# Mutations in a minibinder against a PadR-like transcriptional regulator

A tyrosine projects from a helix at the center of the site, where it meets both polar and hydrophobic side chains of a 64-residue minibinder. It belongs to the target, a PadR-like family transcriptional regulator from Methanobacteriales. All structures and binding effects described here are computed predictions rather than measurements.

Target sequence: MKNGRAPPKDEAQPEYEEETDELSCEDLKCEDLKNLPKYDKAIIKGFMRGFGKAMILWLINRERMHGYEVMTKLNEFFPSENQKKVPGPSMVYPVLHGLERRGLIKGTWESQGKRKVKYYEITEEGAGTIMRIKLIFKCHIMPHCEEFWNDMFLKNKE

Starting binder sequence: GYSEEDLDEIFNELADIYEEVVREYPKIKSADKLYKIFFRRSKKLGVPEFAIKQFKPLPDFNYN

This is the structural model for those sequences.
Amino acid sequence: MKNGRAPPKDEAQPEYEEETDELSCEDLKCEDLKNLPKYDKAIIKGFMRGFGKAMILWLINRERMHGYEVMTKLNEFFPSENQKKVPGPSMVYPVLHGLERRGLIKGTWESQGKRKVKYYEITEEGAGTIMRIKLIFKCHIMPHCEEFWNDMFLKNKE
Amino acid sequence: GYSEEDLDEIFNELADIYEEVVREYPKIKSADKLYKIFFRRSKKLGVPEFAIKQFKPLPDFNYN
Repeated sequence: MKNGRAPPKDEAQPEYEEETDELSCEDLKCEDLKNLPKYDKAIIKGFMRGFGKAMILWLINRERMHGYEVMTKLNEFFPSENQKKVPGPSMVYPVLHGLERRGLIKGTWESQGKRKVKYYEITEEGAGTIMRIKLIFKCHIMPHCEEFWNDMFLKNKE
Repeated sequence: GYSEEDLDEIFNELADIYEEVVREYPKIKSADKLYKIFFRRSKKLGVPEFAIKQFKPLPDFNYN
């Protein structure tokens, strides 16, 4: 059994394989992300749909902004290797419209020279929704599934 | 080209058009068919093609 060493050191050590059960980002490189099984993609898509709505509402709760700014900030969280903008406008703008229809955000058109820009701000109902989501997660969900959350979503000892 | 403000106005318009198409064709399940209707309608209303092409609606989005 060989002990691995920390990979960031520039010493010429050929192997750092600590035989651990921990996954690393390099393990993903052994499998092409384009070739994920269909059901794996469906599960990931489900997570992204729910988190995307919550992230958009959370951003607007922090700062008044228009849809393109929302898209830009989300793209900072999820940089694309292919220069694609992810998420794109076909995800962001319909979600904003849906949140507005539900009364969670309020959109106001403002003139910007020859164009109009639609700024969104949180409503009282929207702020309440974010507060309830925070409380449910922090006080109920996370304490009861800490092992799941740590195993699935948090980096180990990096 | 187009500024972020120009695109914001256009993308809001495209989202409205897509919502109309989905509402008017509730029995169409094909993302390709819905997109073709959306594309034709957006072009007819004068939206630049390059913007329409960036707006590829996901069929499982809830717009209500």

The binder's first helix crosses this tyrosine, Tyr93, between target Tyr68 and His97, while its third helix lies against target Pro89, Met91 and Arg49. Each variant is made from the parent, the best design at that point, and compared with it. Mutations are always in the binder.

## N12I and P57L

Binder Asn12 lies against target Tyr93, Trp109 and Lys118 and hydrogen-bonds to His97, while Pro57, in the third helix, grazes target Ser90. Computed binding goes down sharply. Ile12 keeps the packing but cannot form the hydrogen bond, and binder Asp8 loses contact with target His66 and the Lys118 backbone. Position 12 may need a polar group, although Leu57 also parts from the target.

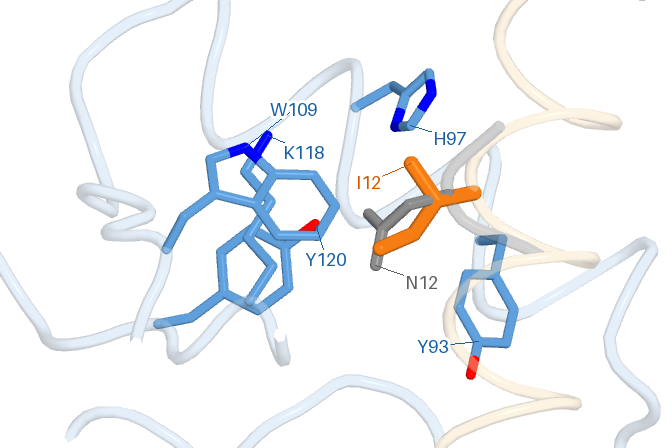
N12I, with the old side chain in gray, the new one in orange, and target Tyr93, His97, Trp109 and Lys118 in blue. Each close-up shows one of several predicted models, with close polar atoms joined by dashes; only those that persist from model to model count as bonds in the text.

## S30K and S42A

Binder Ser30 sits in a loop and Ser42 in the second helix, neither in regular contact with the target. The pair is predicted to be neutral, and the parent is retained. Binder Ala15 gains contact with target Pro94, but both new side chains stay off the interface, which probably explains the tolerance.

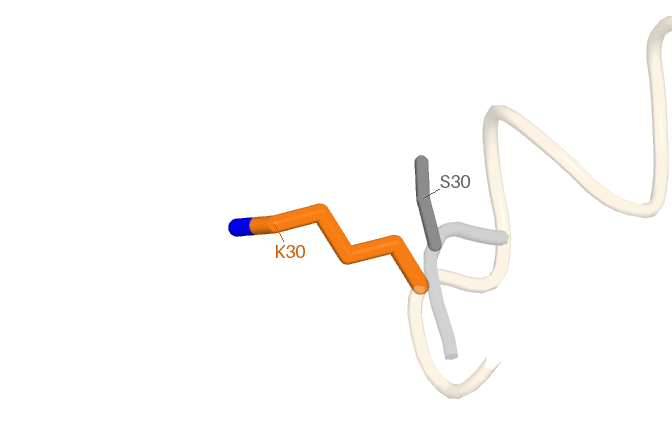
S30K, with no target residue near enough to draw.

## L7P, E9Q and F61G

Binder Leu7 touches target Tyr68, and Glu9 pairs with target Arg115 and hydrogen-bonds to the Lys116 backbone. Phe61, in the third helix, rests against target Arg49, Met91 and Val95. The variant is far less likely to bind, by the model, and has no reliable placement. Proline may distort the first helix and glycine removes an aromatic contact, but their effects cannot be separated.

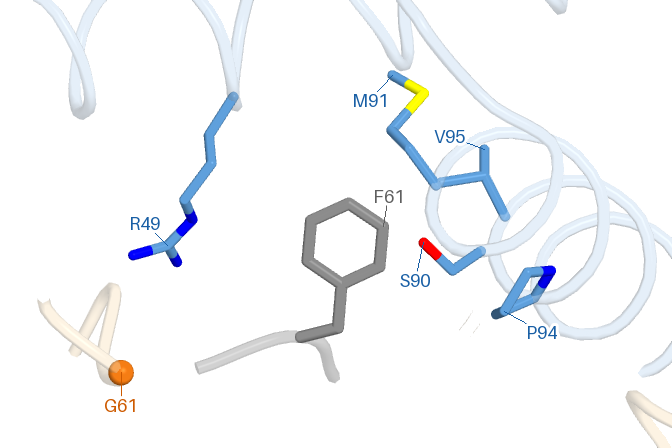
F61G overlaid on the parent's pose, near target Arg49, Met91 and Val95.

## D8Q and E19N

Binder Asp8 hydrogen-bonds to target Tyr93 and the backbone of Gly67, Tyr68 and Lys118. Farther along the first helix, Glu19 hydrogen-bonds to target His97 and forms a salt bridge with Arg101. The combination is predicted to be strongly deleterious, leaving the complex poorly defined. A short carboxylate suits a cluster of backbone amides, so the longer, neutral glutamine plausibly fits badly. Asn19 also gives up the charge that pairs with the arginine.

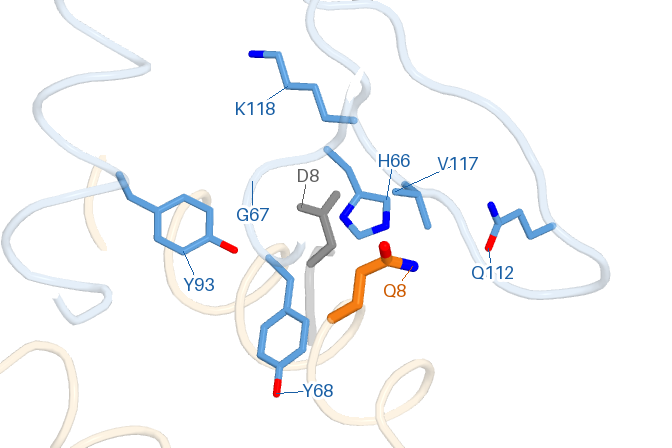
D8Q among target Gly67, Tyr68, Tyr93 and Lys118.

## E9D and F55H

Binder Glu9 engages target Arg115 and Lys116, and Phe55, in the third helix, covers target Pro89, Ser90 and Pro94. The modelled interaction gets weaker. Asp9 touches Lys116 but lacks the former salt bridge and hydrogen bond, and His55 loses Pro89. Either the shorter acid or the smaller, more polar ring against this proline-rich surface could be responsible.

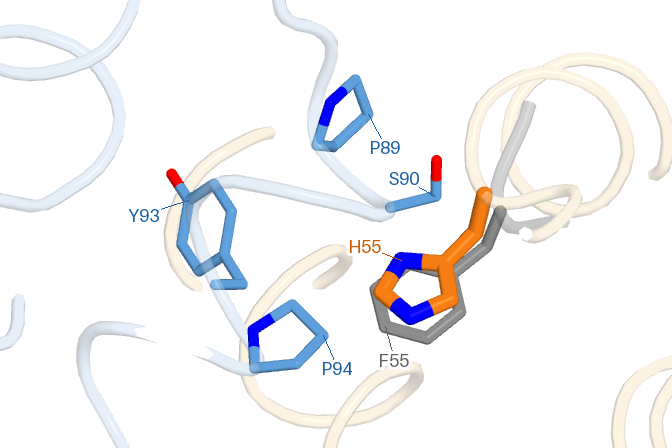
F55H beside target Pro89, Ser90, Tyr93 and Pro94.

## E9D and E19D

These mutations shorten two binder acids: Glu9, paired with target Arg115, and Glu19, which reaches target His97 and Arg101. The change is computed to be highly unfavorable, and no dependable binding geometry emerges. Because charge is preserved, the likely costs are reduced reach and aspartate's lower helix propensity.

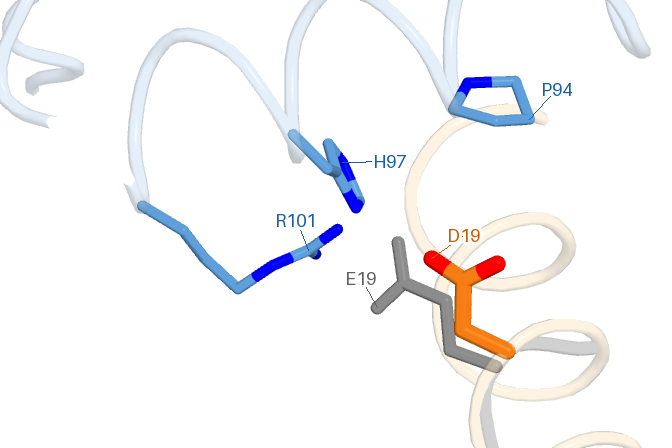
E19D overlaid on the parent's pose, with target Pro94, His97 and Arg101.

## E19D and P57S

Binder Glu19, the partner of target His97 and Arg101, is shortened, while serine replaces Pro57 at the edge of target Ser90. Computed binding goes down steeply, and the binder's position becomes uncertain. The two variants carrying E19D suggest that length matters there, although neither isolates the mutation.

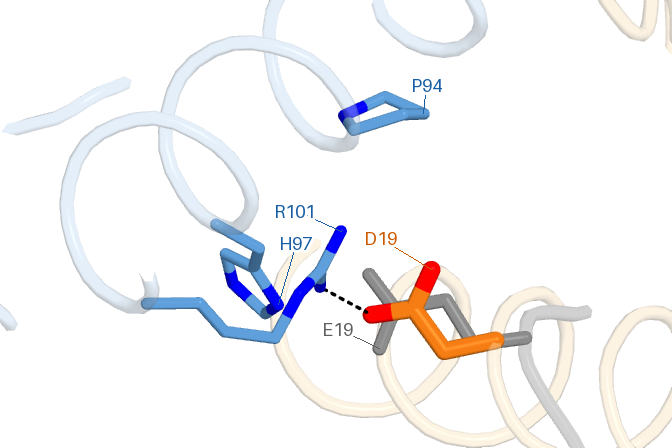
E19D near target Pro94, His97 and Arg101.

## D6E and E9Q

Binder Asp6 and Glu9, about a helical turn apart, both form salt bridges with target Arg115, and Glu9 also bonds to the target's Lys116 backbone. The pair is predicted to be beneficial, and this variant becomes the parent.

Glu6 keeps the salt bridge, whereas Gln9 only brushes target Trp109, Arg115 and Lys116. Binder Tyr63 gains contact with target Met91 and Val95. Glutamate at position 6 may suit the helix better, and one acid may suffice for the arginine, but the local contacts do not clearly explain the gain.

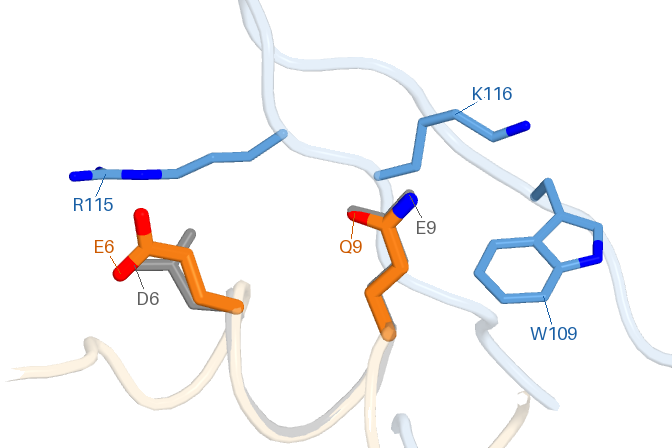
D6E and E9Q with target Trp109, Arg115 and Lys116.

## D8Q, N62E and Y63L

Binder Asp8 bonds to the target backbone and Tyr93. Near the binder's C-terminus, Asn62 has no persistent partner, and Tyr63 lies against target Met91 and Val95. By the model, the variant is much less likely to bind, and it adopts no clear orientation. Disrupted hydrogen bonding at position 8 would fit both D8Q variants, though the C-terminal mutations may contribute.

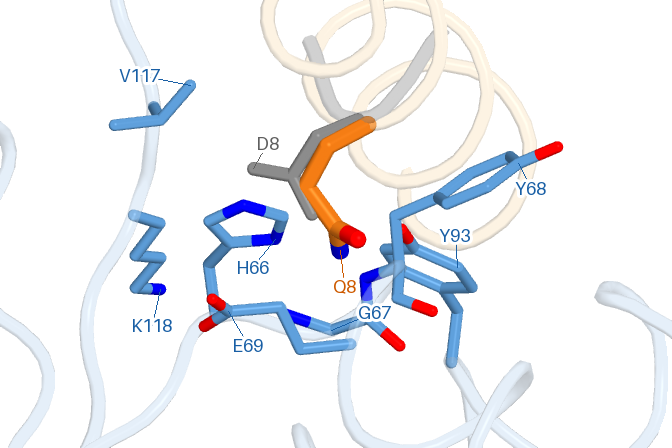
D8Q overlaid on the parent's pose, among target Gly67, Tyr68, Tyr93 and Lys118.

## F11S and K56S

Phe11, in the binder's first helix, sits among target Tyr68, Pro89 and Tyr93, while binder Lys56 only skims target Ser90. The modelled interaction gets much weaker, with no trustworthy structure for the complex. Serine cannot fill the hydrophobic space left by a phenyl ring, which makes F11S the more plausible cause, though it is not tested alone.

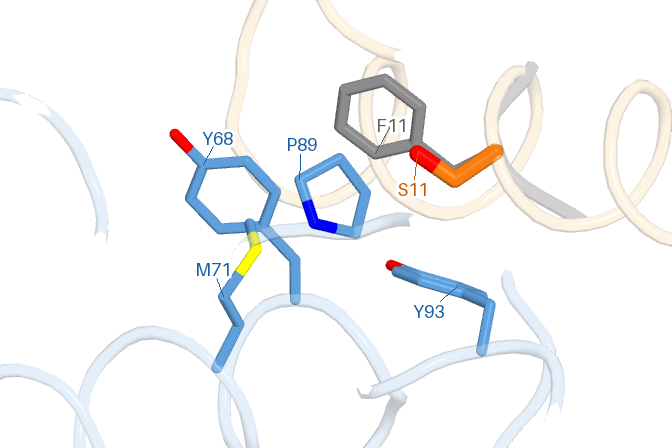
F11S overlaid on the parent's pose, with target Tyr68, Met71, Pro89 and Tyr93.

## E6V, D16H and F55L

Binder Glu6 pairs with target Arg115, Asp16 hydrogen-bonds to target His97, and Phe55 contacts target Pro89 and Ser90. Together the mutations are computed to be very unfavorable. The binder cannot be placed with confidence, so it is unclear whether the loss of the acids or of the aromatic ring matters more.

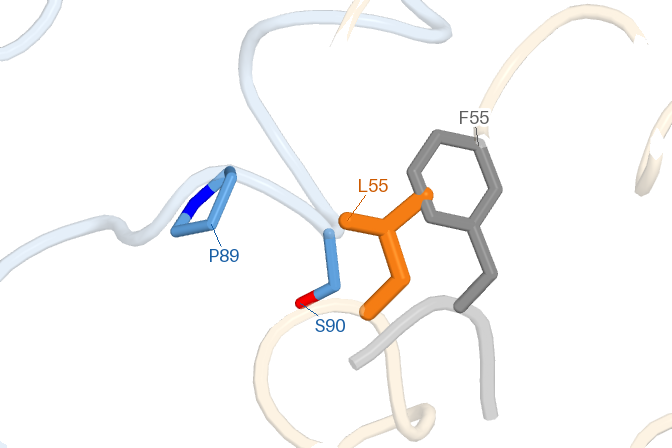
F55L next to target Pro89 and Ser90.

## N12H, Y25N and P59F

Binder Asn12 sits against target Tyr93, Trp109 and Lys118 and bonds to His97. Tyr25, in a binder loop, and Pro59, in the third helix, have no lasting target contact. Computed binding goes up markedly, and all three mutations pass into the new parent.

His12 preserves the asparagine's contacts and also reaches target Tyr120, suggesting that a polar ring suits this aromatic recess. Binder Gln9, Leu58 and Asp60 gain contacts with target Lys116, Met91 and Lys45, respectively, while some packing is lost elsewhere, including that of binder Tyr63 with Met91. Asn25 and Phe59 remain off the interface, but removing the proline may rearrange the third helix, so N12H cannot take sole credit.

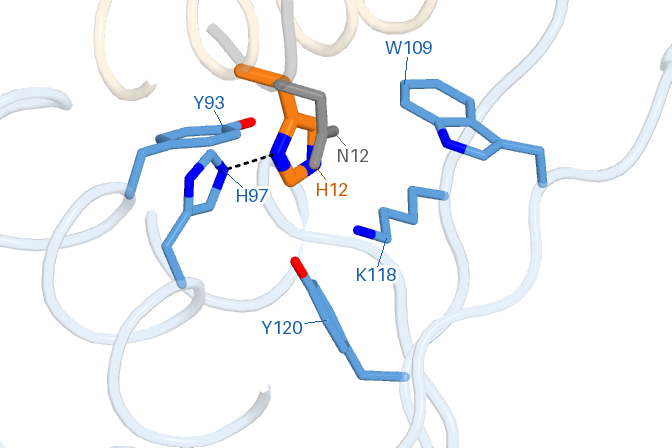
N12H among target Tyr93, His97, Trp109, Lys118 and Tyr120.

## H12Q and N62D

Binder His12 occupies the aromatic recess, and in this parent Asn62 hydrogen-bonds to target Arg49. The mutations are predicted to be deleterious. Gln12 hydrogen-bonds to target His97 and Tyr120, and Asp62 forms a salt bridge with Arg49. However, packing against Tyr120 is lost, as are the contacts of binder Ala15 with target Pro94 and binder Asp60 with target Lys45. The new polar bonds apparently do not make up for the looser fit.

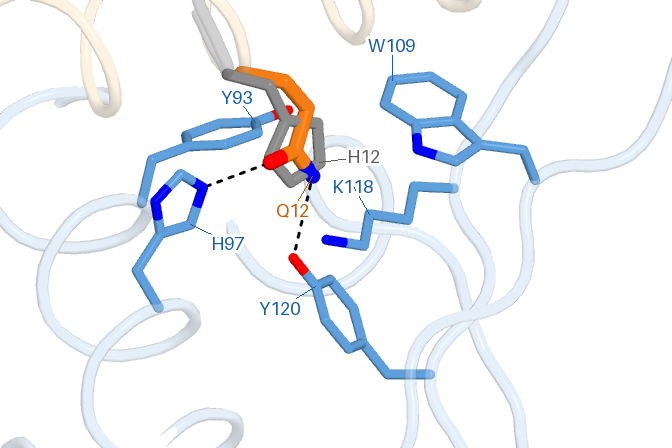
H12Q with target Tyr93, His97, Trp109, Lys118 and Tyr120.

## D8T and D60S

Binder Asp8 bonds to target Gly67, Tyr68, Tyr93 and Lys118, whereas Asp60 uses its own backbone to bond to target Lys45. The modelled interaction becomes far weaker, and the bound arrangement is unresolved. Serine could in principle retain a backbone bond, so the missing carboxylate at position 8 is the likelier cause, consistent with the D8Q variants.

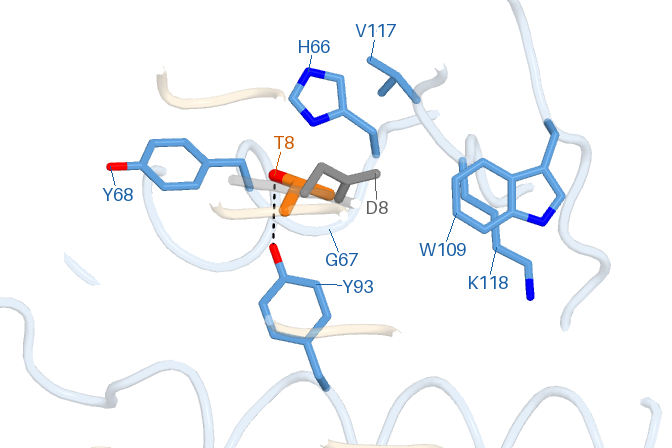
D8T near target Gly67, Tyr68, Tyr93 and Lys118.

## E4W and Q9D

Early in the binder's first helix, Glu4 touches target Tyr68 and Gln9 touches target Lys116. This variant is far less likely to bind, by the model. Trp4 spreads over target His66, Tyr68 and Val117, and Asp9 only grazes target Trp109. Binder Asp8 now leans on Tyr68 but loses its bonds to the target backbone at Gly67 and Lys118, and binder Leu58 leaves target Met91. The added bulk may displace Asp8, although every variant with Asp9 also fares worse than its parent.

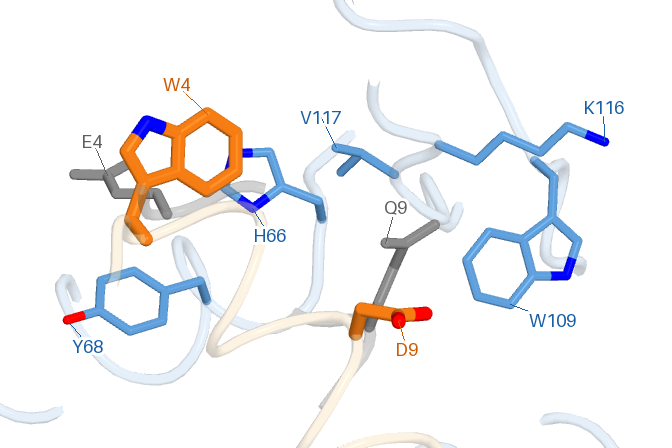
E4W and Q9D with target His66, Tyr68, Trp109, Lys116 and Val117.

## A15V, D16S and D60E

Binder Ala15 fits against target Tyr93, Pro94 and His97, Asp16 bonds to the same histidine, and the Asp60 backbone bonds to target Lys45. The set is predicted to be strongly deleterious and yields no convincing complex. Branched valine may crowd a space suited to alanine, and serine may not reach the histidine, but neither effect is isolated.

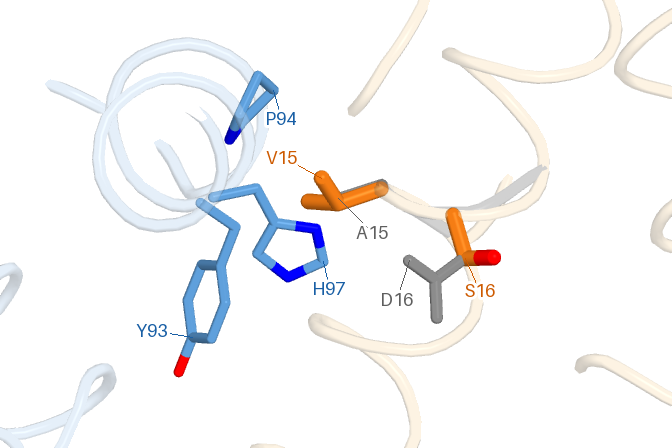
A15V and D16S overlaid on the parent's pose, beside target Tyr93, Pro94 and His97.

## E6D, D16T and F61A

Binder Glu6 contacts target Arg115, Asp16 bonds to target His97, and Phe61 lies among target Lys45, Met48, Arg49 and Met91. Computed binding goes down. Asp6 and Thr16 keep only marginal contact with their partners, and Ala61 retains just a backbone hydrogen bond to Arg49. Binder Leu58 and Asp60 also lose contacts, suggesting that the phenyl ring helps seat the third helix.

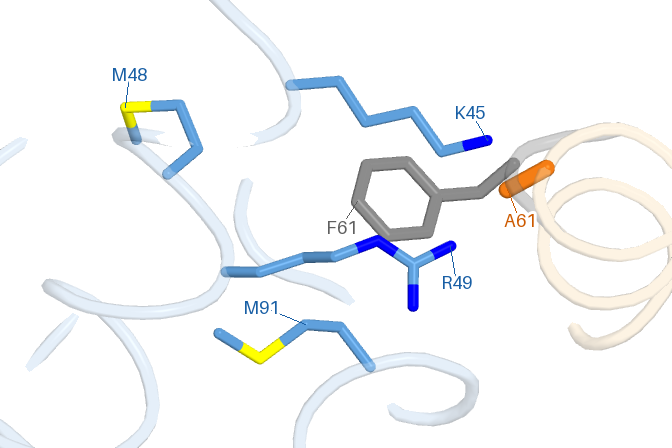
F61A with target Lys45, Met48, Arg49 and Met91.

## The resulting design and the target's preferences

The best design overall is the N12H, Y25N and P59F variant, which also inherits D6E and E9Q. Its modelled interaction is much stronger than that of the starting binder, and its interface is predicted with confidence.

Final binder sequence: GYSEEELDQIFHELADIYEEVVRENPKIKSADKLYKIFFRRSKKLGVPEFAIKQFKPLFDFNYN

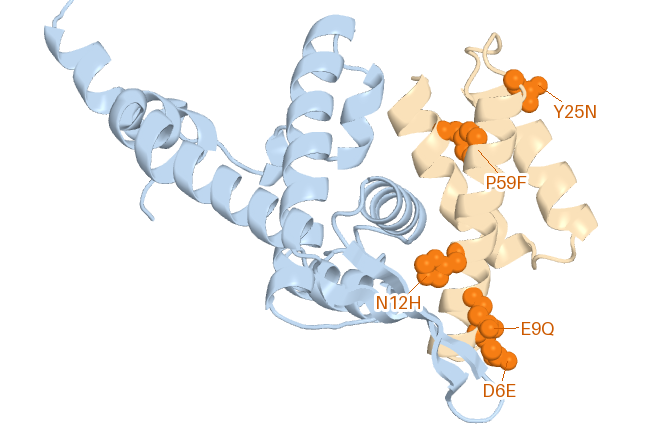
The final complex, with the target in pale blue, the binder in pale orange, and the side chains changed by D6E, E9Q, N12H, Y25N and P59F as orange spheres.

Because every variant combines mutations, preferences at single positions are inferences. Around target Tyr93, the predictions favor a binder helix with a short carboxylate at position 8 for the target backbone and a hydrophobic ring at 11. They also favor histidine at 12, where packing and hydrogen bonding combine, and a small side chain at 15. On the flanks, they favor glutamate at 6 and 19 toward target Arg115 and Arg101, and aspartate at 16 toward target His97. Position 9 accepts a neutral glutamine.

In the third helix, the predictions favor phenylalanine at 55 against the target's prolines and at 61 against its methionines, with binder Leu58 between them. They disfavor variants that replace Asp8, shorten the side chain at 9 or 19 to aspartate, shrink the interface phenylalanines, make position 12 purely hydrophobic, add bulk at 4 or 15, or put proline within the first helix.